# Designing a minibinder against a cyanobacterial STAS-like protein

A tryptophan offers its broad aromatic ring at this site, on a mostly helical surface with acidic residues toward one end and arginines and a lysine toward the other. The target is a STAS-like domain-containing protein from Cyanophyceae, and the binder is a helical miniprotein of 63 residues. Every structure and effect described here is computed, with outcomes judged from how a predicted interface rates, and nothing is measured.

Target sequence: MKFFNSFSVLGDDIVKIVVTEVVGGNLCICCGDGQKVYDRISAAFQAGKKAIVSFLGVKETVPAFMDTAIAQLYEHFTEEEIEAKLSAIDIDADGIDDIKNAVYWKKEYLKDPQRFREAARKSLGDEDE

Starting binder: SLSDKDLEELVYEIALLLQYLARRNGEDPIEAFRRYLKENGYSDEEIEMMVKFGKVFLDIFFR

Backbone model:
């Protein structure tokens, strides 16, 4: 994932998104908070702009937040576009791992959703219950 | 009644949570999942059903 690096070219229209300002606090603990961040990233991309997302001051995130805020982009934009337009800054190693995990599983889900469905069916139909 | 889409999303959410929990403390992800569910008020019966989903997920994706 290349979007943890700073943009190498300046002078383009760039939207800075400060996560704590968007969610109204330092805890990013629900999918609703993630949707607020996603909406701003998505709007910037649709306007032909790049987005810098700052995690400065964020104390805690949960999987649902990163899935909704970041991984959801892969449902609507190509990986090439996301890597060209998105930059995440002021993020620690745990936050980076949270994003990587969410993006990995989103890609696996989009690649083969039937595999997840088969897992669920097997769980429900297990005769050893 | 759950749709196929709902079931896909359920397993996807379990996968996210299992990896998150396993990463945090290096313990068996199934045991971390049990503890998480108990702390969030699930009954023993509900916990064992969701653990069964988690075990099947691990078998399929980590064969």
């Amino acid at each position: 994932m290349k979007f943890f690096n700073s943009f190498s070219v300046l002078g383009d229209d760039i939207v800075k998104i400060v996560v704590t300002e968007v969610v109204g606090g330092n805890l990013c603990i629900c999918c609703g908070d993630g949707q607020k961040v996603y909406d701003r990233i998505s709007a910037a991309f649709q306007a032909g702009k790049k987005a810098i997302v700052s995690f400065l001051g964020v104390k805690e995130t949960v999987p649902a937040f990163m899935d909704t805020a970041i991984a959801q982009l892969y449902e609507h934009f190509t990986e090439e576009e996301i890597e060209a337009k998105l930059s995440a800054i002021d993020i620690d190693a745990d936050g980076i791992d949270d994003i990587k995990n969410a993006v990995y599983w989103k890609k696996e889900y989009l690649k083969d959703p039937q595999r997840f469905r088969e897992a669920a069916r097997k769980s429900l139909g297990d005769e050893d219950e | 009644s759950l749709s196929d889409k709902d079931l896909e999303e359920l397993v996807y959410e379990i996968a996210l949570l299992l990896q998150y929990l396993a990463r945090r403390n290096g313990e068996d992800p199934i045991e971390a999942f049990r503890r998480y569910l108990k702390e969030n008020g699930y009954s023993d019966e509900e916990i064992e059903m969701m653990v069964k989903f988690g075990k099947v997920f691990l078998d399929i994706f980590f064969r």

Each round applies substitutions to the running best, initially the starting binder. The binder positions discussed are numbered 62 or lower, and the target residues run from P63 upward.

## 1. K5R, E8K, Y12S and A15I

The predicted binding call for K5R, E8K, Y12S and A15I together is a loss. All four lie in the binder's first helix, where they add positive charge, remove an aromatic ring and enlarge an alanine. Neither the start nor the variant has a reliable placement on the target, so contacts cannot explain the result. The starting binder stays.

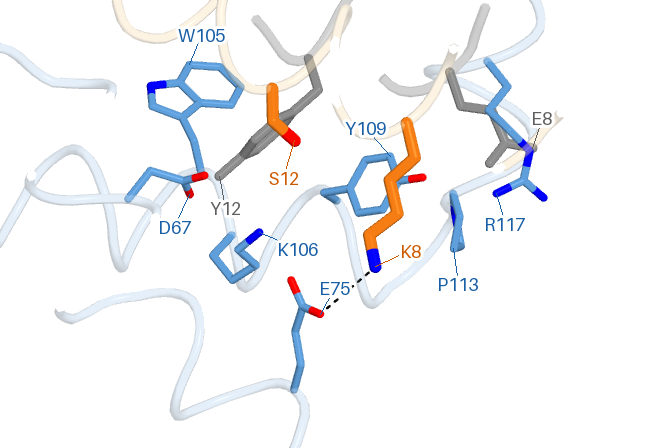
E8K and Y12S near target D67, W105, Y109 and R117, with old side chains gray, new ones orange and target residues blue. Dashes in these pictures mark polar contacts in a single prediction; the text counts only contacts that most of the models share.

## 2. V56A

Seemingly, the V56A variant's predicted affinity is far higher than that of the running best. The binder now takes up a well-defined position, with A56 in its third helix resting against target A119 and K122. Alanine suits places where helices approach closely, and the likely explanation is that the branched valine leaves too little room. V56A is carried forward.

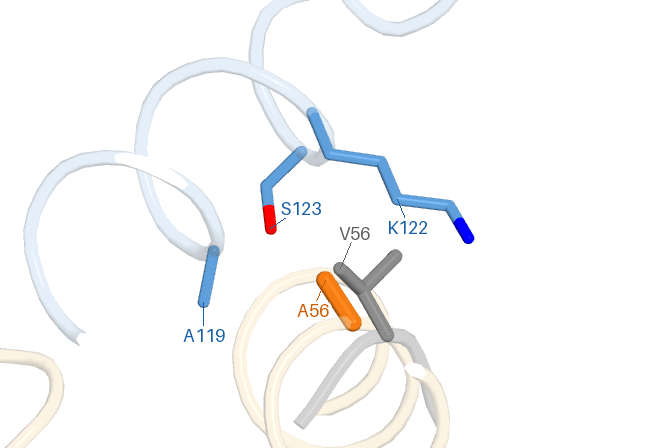
V56A beside target A119, K122 and S123.

## 3. F61I

Incorporating F61I is expected to reduce affinity sharply. F61, near the end of the third helix, lies against target W105, R115 and F116, and with isoleucine the whole binder loses its defined placement. Both side chains are hydrophobic, so the position probably also needs the reach and flat face of the phenyl ring. F61 stays.

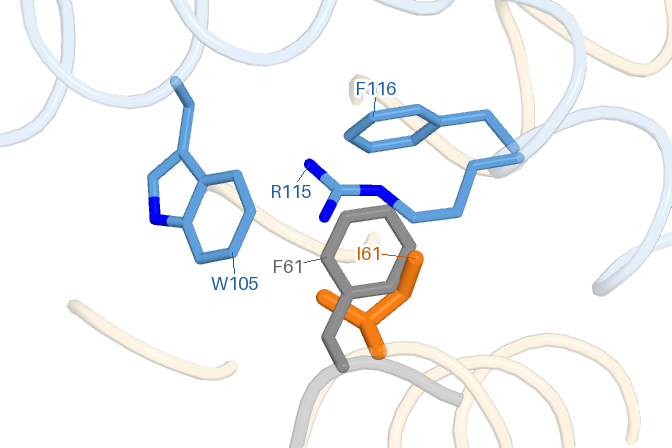
F61I with target W105, R115 and F116.

## 4. D4E, K5D, E8Q and Y36W

The variant with D4E, K5D, E8Q and Y36W probably binds more strongly, according to the prediction. In the first helix, D4 forms a salt bridge with target R121, while the longer E4 bridges to both R117 and R121. K5 only grazes target Y109, whereas D5 pairs with R117. Q8 gives up the glutamate's salt bridge to R117 but hydrogen-bonds to it, keeps the hydrogen bond to Y109 and adds contact with F116.

Position 36, in the second helix, stays off the interface. A better match to the target's arginines is a plausible cause, though no substitution is tested alone. All four are carried forward.

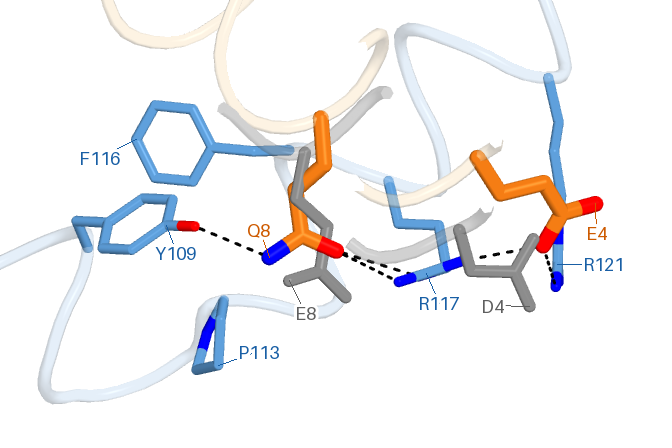
E8Q and D4E with target Y109, F116, R117 and R121.

## 5. Y12R, R23N and F57V

Basically, the set of Y12R, R23N and F57V pushes predicted binding steeply downward. Y12 hydrogen-bonds to target D67 and the K106 backbone, and nestles among W105, Y109 and F116. Arginine gains a salt bridge to D67 but puts positive charge next to K106. N23 loses the salt bridge that R23 makes with target D97, and V57 loses the phenylalanine's contact with W105. Any of these could contribute, and none is kept.

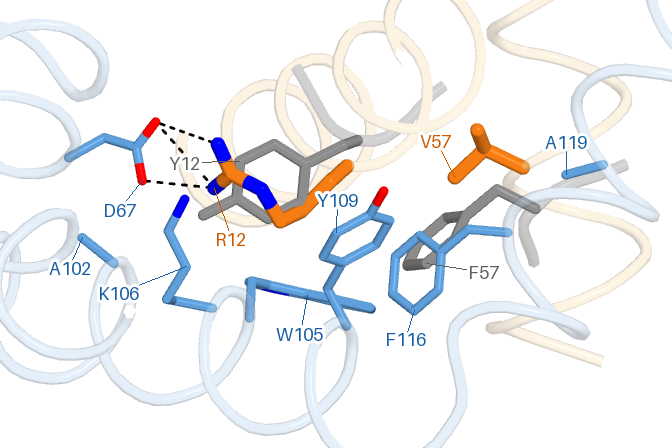
Y12R and F57V with target D67, W105, K106, Y109 and F116.

## 6. Q19G

The predicted binding call for Q19G is a loss. Q19, in the first helix, lies against target W105, while glycine only brushes W105 and N101. Binder L16 also loses its contact with the tryptophan, although A15 gains one. Poorer coverage of the ring and glycine's tendency to loosen helices are both plausible causes. Q19 stays.

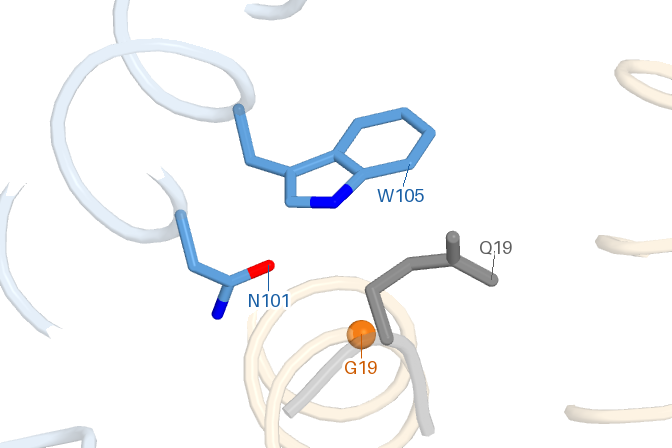
Q19G beside target N101 and W105.

## 7. E9A, Q19Y and R24E

Seemingly, with E9A, Q19Y and R24E, computed affinity is far lower than that of the running best. The variant has no dependable placement, so only the old contacts offer clues. E9 scarcely reaches target Y109, Q19 rests on W105, and R24 forms salt bridges with D94 and D98. Glutamate at 24 would face two like charges, and tyrosine at 19 might crowd the tryptophan, but the effects cannot be separated. The running best is unchanged.

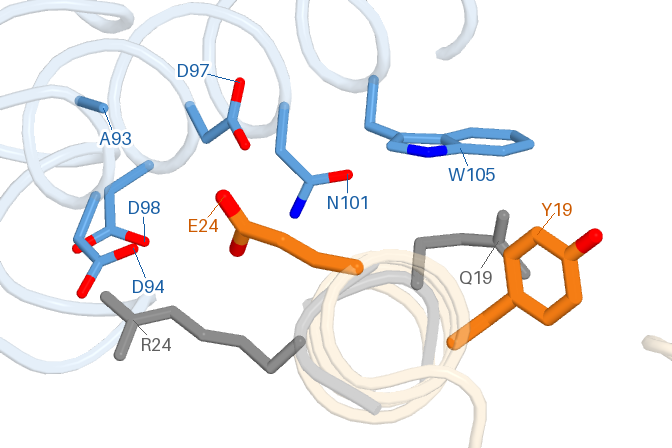
Q19Y and R24E, with the variant laid onto the earlier design's pose, near target D94, D97, D98 and W105.

## 8. E4D, D5K, Q8E and F53L

Incorporating E4D, D5K, Q8E and F53L is predicted to reduce affinity greatly. The first three reverse substitutions from round 4. D4 touches target R117 but lacks the salt bridges to R117 and R121, and K5 makes no lasting contact. E8 recovers a salt bridge to R117 while losing the glutamine's hydrogen bonds and its contact with F116.

In the third helix, L53 meets target A120 and S123 just as F53 does. Suspicion therefore falls mainly on the first helix, and the set is dropped.

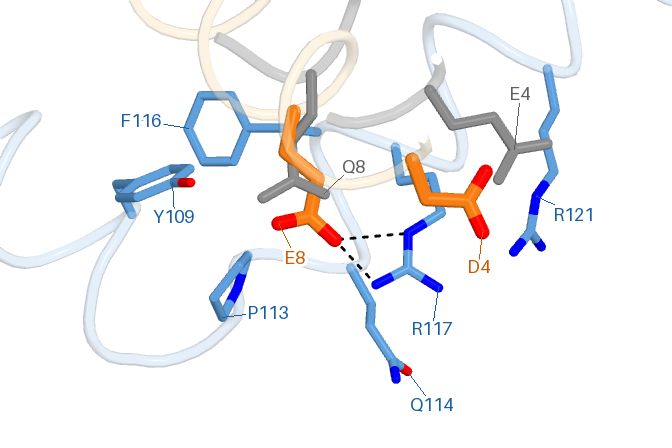
Q8E and E4D with target Y109, F116, R117 and R121.

## 9. K52R

The K52R variant probably binds about as strongly as the running best in the model. K52, in the third helix, forms hydrogen bonds with target S123 that involve backbone atoms, while arginine simply leans against that serine. The position seems to accept either long, basic side chain. K52 stays.

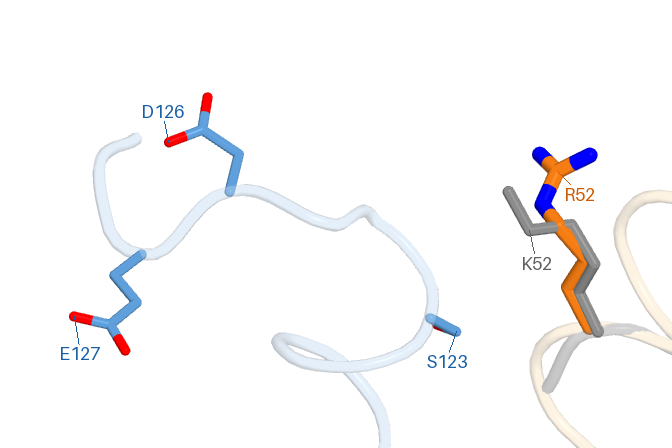
K52R near target S123, D126 and E127.

## 10. K55R

Basically, K55R pushes predicted binding nowhere of note. Neither lysine nor arginine at this third-helix position holds a contact with the target, and the charge is preserved, so the interface has little reason to respond. K55 stays.

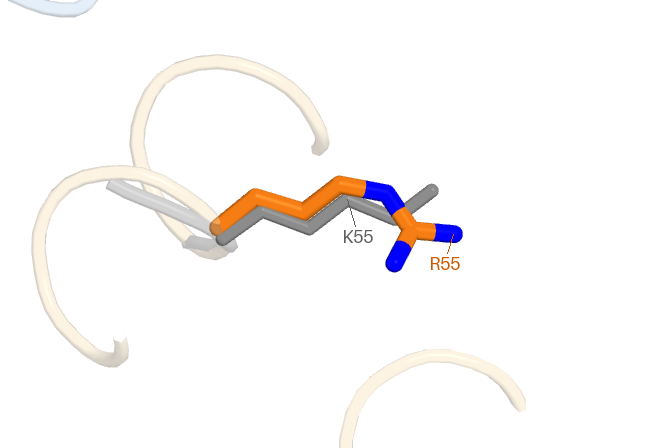
K55R, with no target residue close enough to be drawn.

## 11. L16I, F53L and I60V

The predicted binding call for L16I, F53L and I60V is a gain. In the first helix, I16 keeps the leucine's contacts with target D67 and W105 and its backbone hydrogen bond to N101, and also reaches P63. In the third, L53 keeps S123 but leaves A120. V60 lets go of K122 while retaining E118, A119 and a backbone hydrogen bond to R115.

Reshaped and smaller hydrophobic side chains may seat the helices more comfortably, but the contacts do not single out a cause. F53L now appears in both a losing and a winning set, so its own effect is unresolved. All three are carried forward.

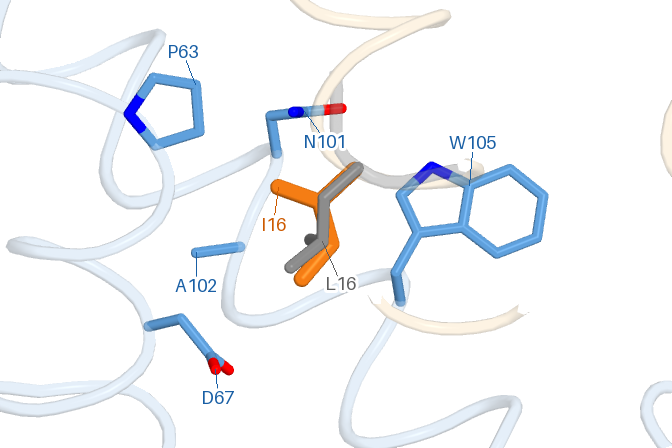
L16I with target P63, D67, N101 and W105.

## 12. E48A, K52R and K55R

Seemingly, the modelled affinity with E48A, K52R and K55R is about the same as that of the running best. All three are in the third helix, where positions 48 and 55 stay clear of the target. Position 52 trades contact with target S123 for E127, again suggesting a tolerant edge of the interface. None is kept.

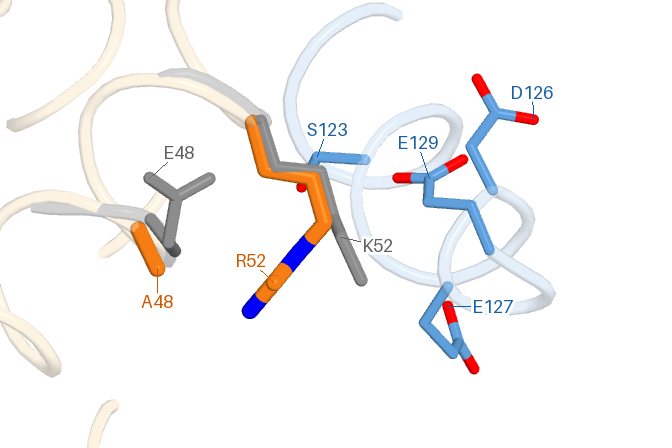
K52R and E48A near target S123, D126, E127 and E129.

## 13. Y12I, F57M, F61H and F62Y

Incorporating Y12I, F57M, F61H and F62Y is expected to reduce affinity substantially. I12 loses the hydrogen bond to target D67 and the contacts with W105 and F116. M57 moves from W105 to F116, A119 and A120. H61 keeps W105 but exchanges R115 and F116 for Y104 and E108, and Y62 loses the phenylalanine's hold on W105.

The binder shifts on the target, and E4 loses its salt bridges. All four original rings touch W105, so disruption of this aromatic cluster is the likely cause, with no single substitution identifiable. The set is dropped.

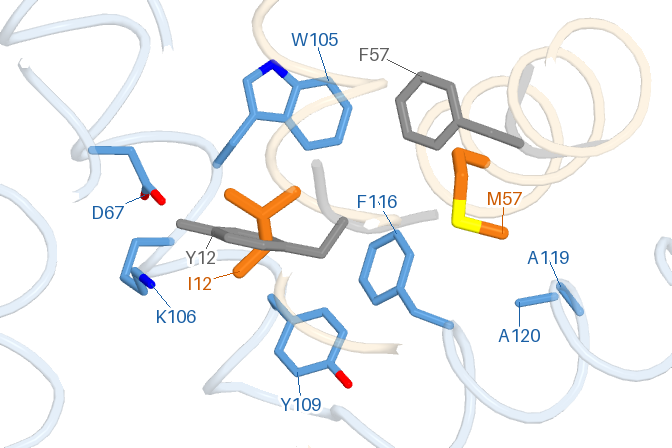
Y12I and F57M with target D67, W105, Y109, F116 and A119.

## 14. K55R

The K55R variant, now built on the round 11 design, probably binds about as strongly in the prediction. Position 55 again has no persistent partner on the target with either side chain. K55 stays.

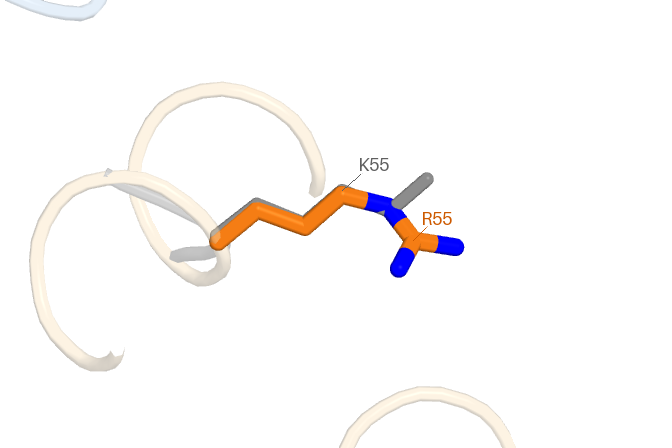
K55R, shown without target residues because none is near enough.

## 15. Q8A, R23P and K52R

Basically, combining Q8A, R23P and K52R pushes computed binding far downward. A8 still touches target F116 and R117 but cannot make the glutamine's hydrogen bonds to Y109 and R117. P23 loses the salt bridge to target D97, and proline is liable to distort the first helix. Neighboring R24 also loses its bridge to D98.

R52 moves to target D126. Since K52R makes little difference in earlier rounds, the other two substitutions are the likelier causes. None is kept.

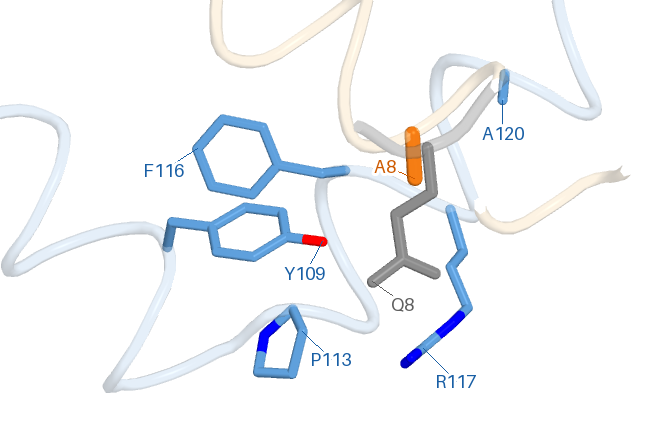
Q8A with target Y109, F116 and R117.

## 16. L7Y, Q19Y, R23K and F62A

The predicted binding call for L7Y, Q19Y, R23K and F62A is a large loss. In the running best, L7 meets target L124, R23 pairs with D97, and Q19 and F62 both touch W105. The variant cannot be placed reliably, so there are no new contacts to compare. Added bulk at 7 and 19 or the missing ring at 62 could be responsible, while lysine at least preserves the charge at 23. The set is dropped.

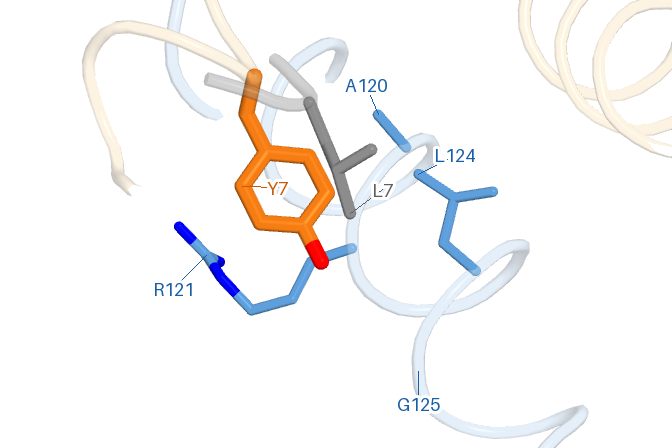
L7Y near target A120, R121 and L124.

## The final design

The best design overall comes from round 11 and carries D4E, K5D, E8Q, L16I, Y36W, F53L, V56A and I60V. Its interface is confidently modelled, and its predicted binding is far better than that of the start.

Final binder: SLSEDDLQELVYEIAILLQYLARRNGEDPIEAFRRWLKENGYSDEEIEMMVKLGKAFLDVFFR

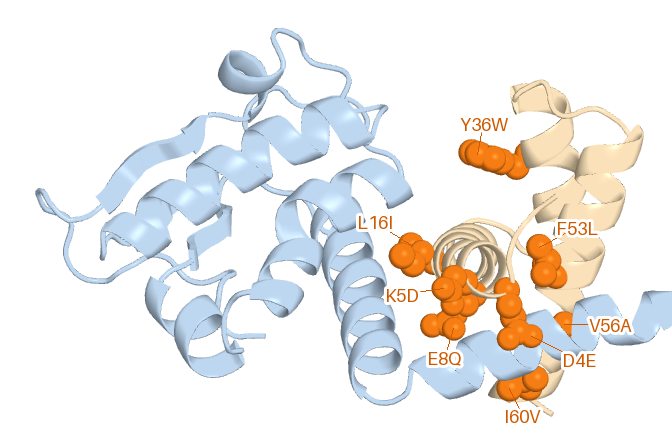
The whole final complex, with the target pale blue, the binder pale orange and side chains that differ from the start as orange spheres.

## What this target wants

The predictions favor surrounding target W105 from the binder's first and third helices, with aromatic rings at 12, 57, 61 and 62, an aliphatic side chain at 16 and glutamine at 19. They also favor alanine at 56, close against target A119 and K122. Single substitutions support A56, F61 and Q19, while the other preferences rest on grouped changes and modelled contacts.

Along the first helix, the favored charges complement the target's. Acidic E4 and D5 face the R117 and R121 patch, Q8 hydrogen-bonds to Y109 and R117, and basic R23 and R24 meet D97 and D98. Modest hydrophobic side chains fit at 53 and 60, and positions 48, 52 and 55 tolerate the changes tried.

The predictions argue against valine at 56, isoleucine at 61 and glycine at 19. With less certainty, they also discourage tyrosine at 19, proline at 23, reversing the charges at either end of the first helix, and removing the aromatic rings around W105.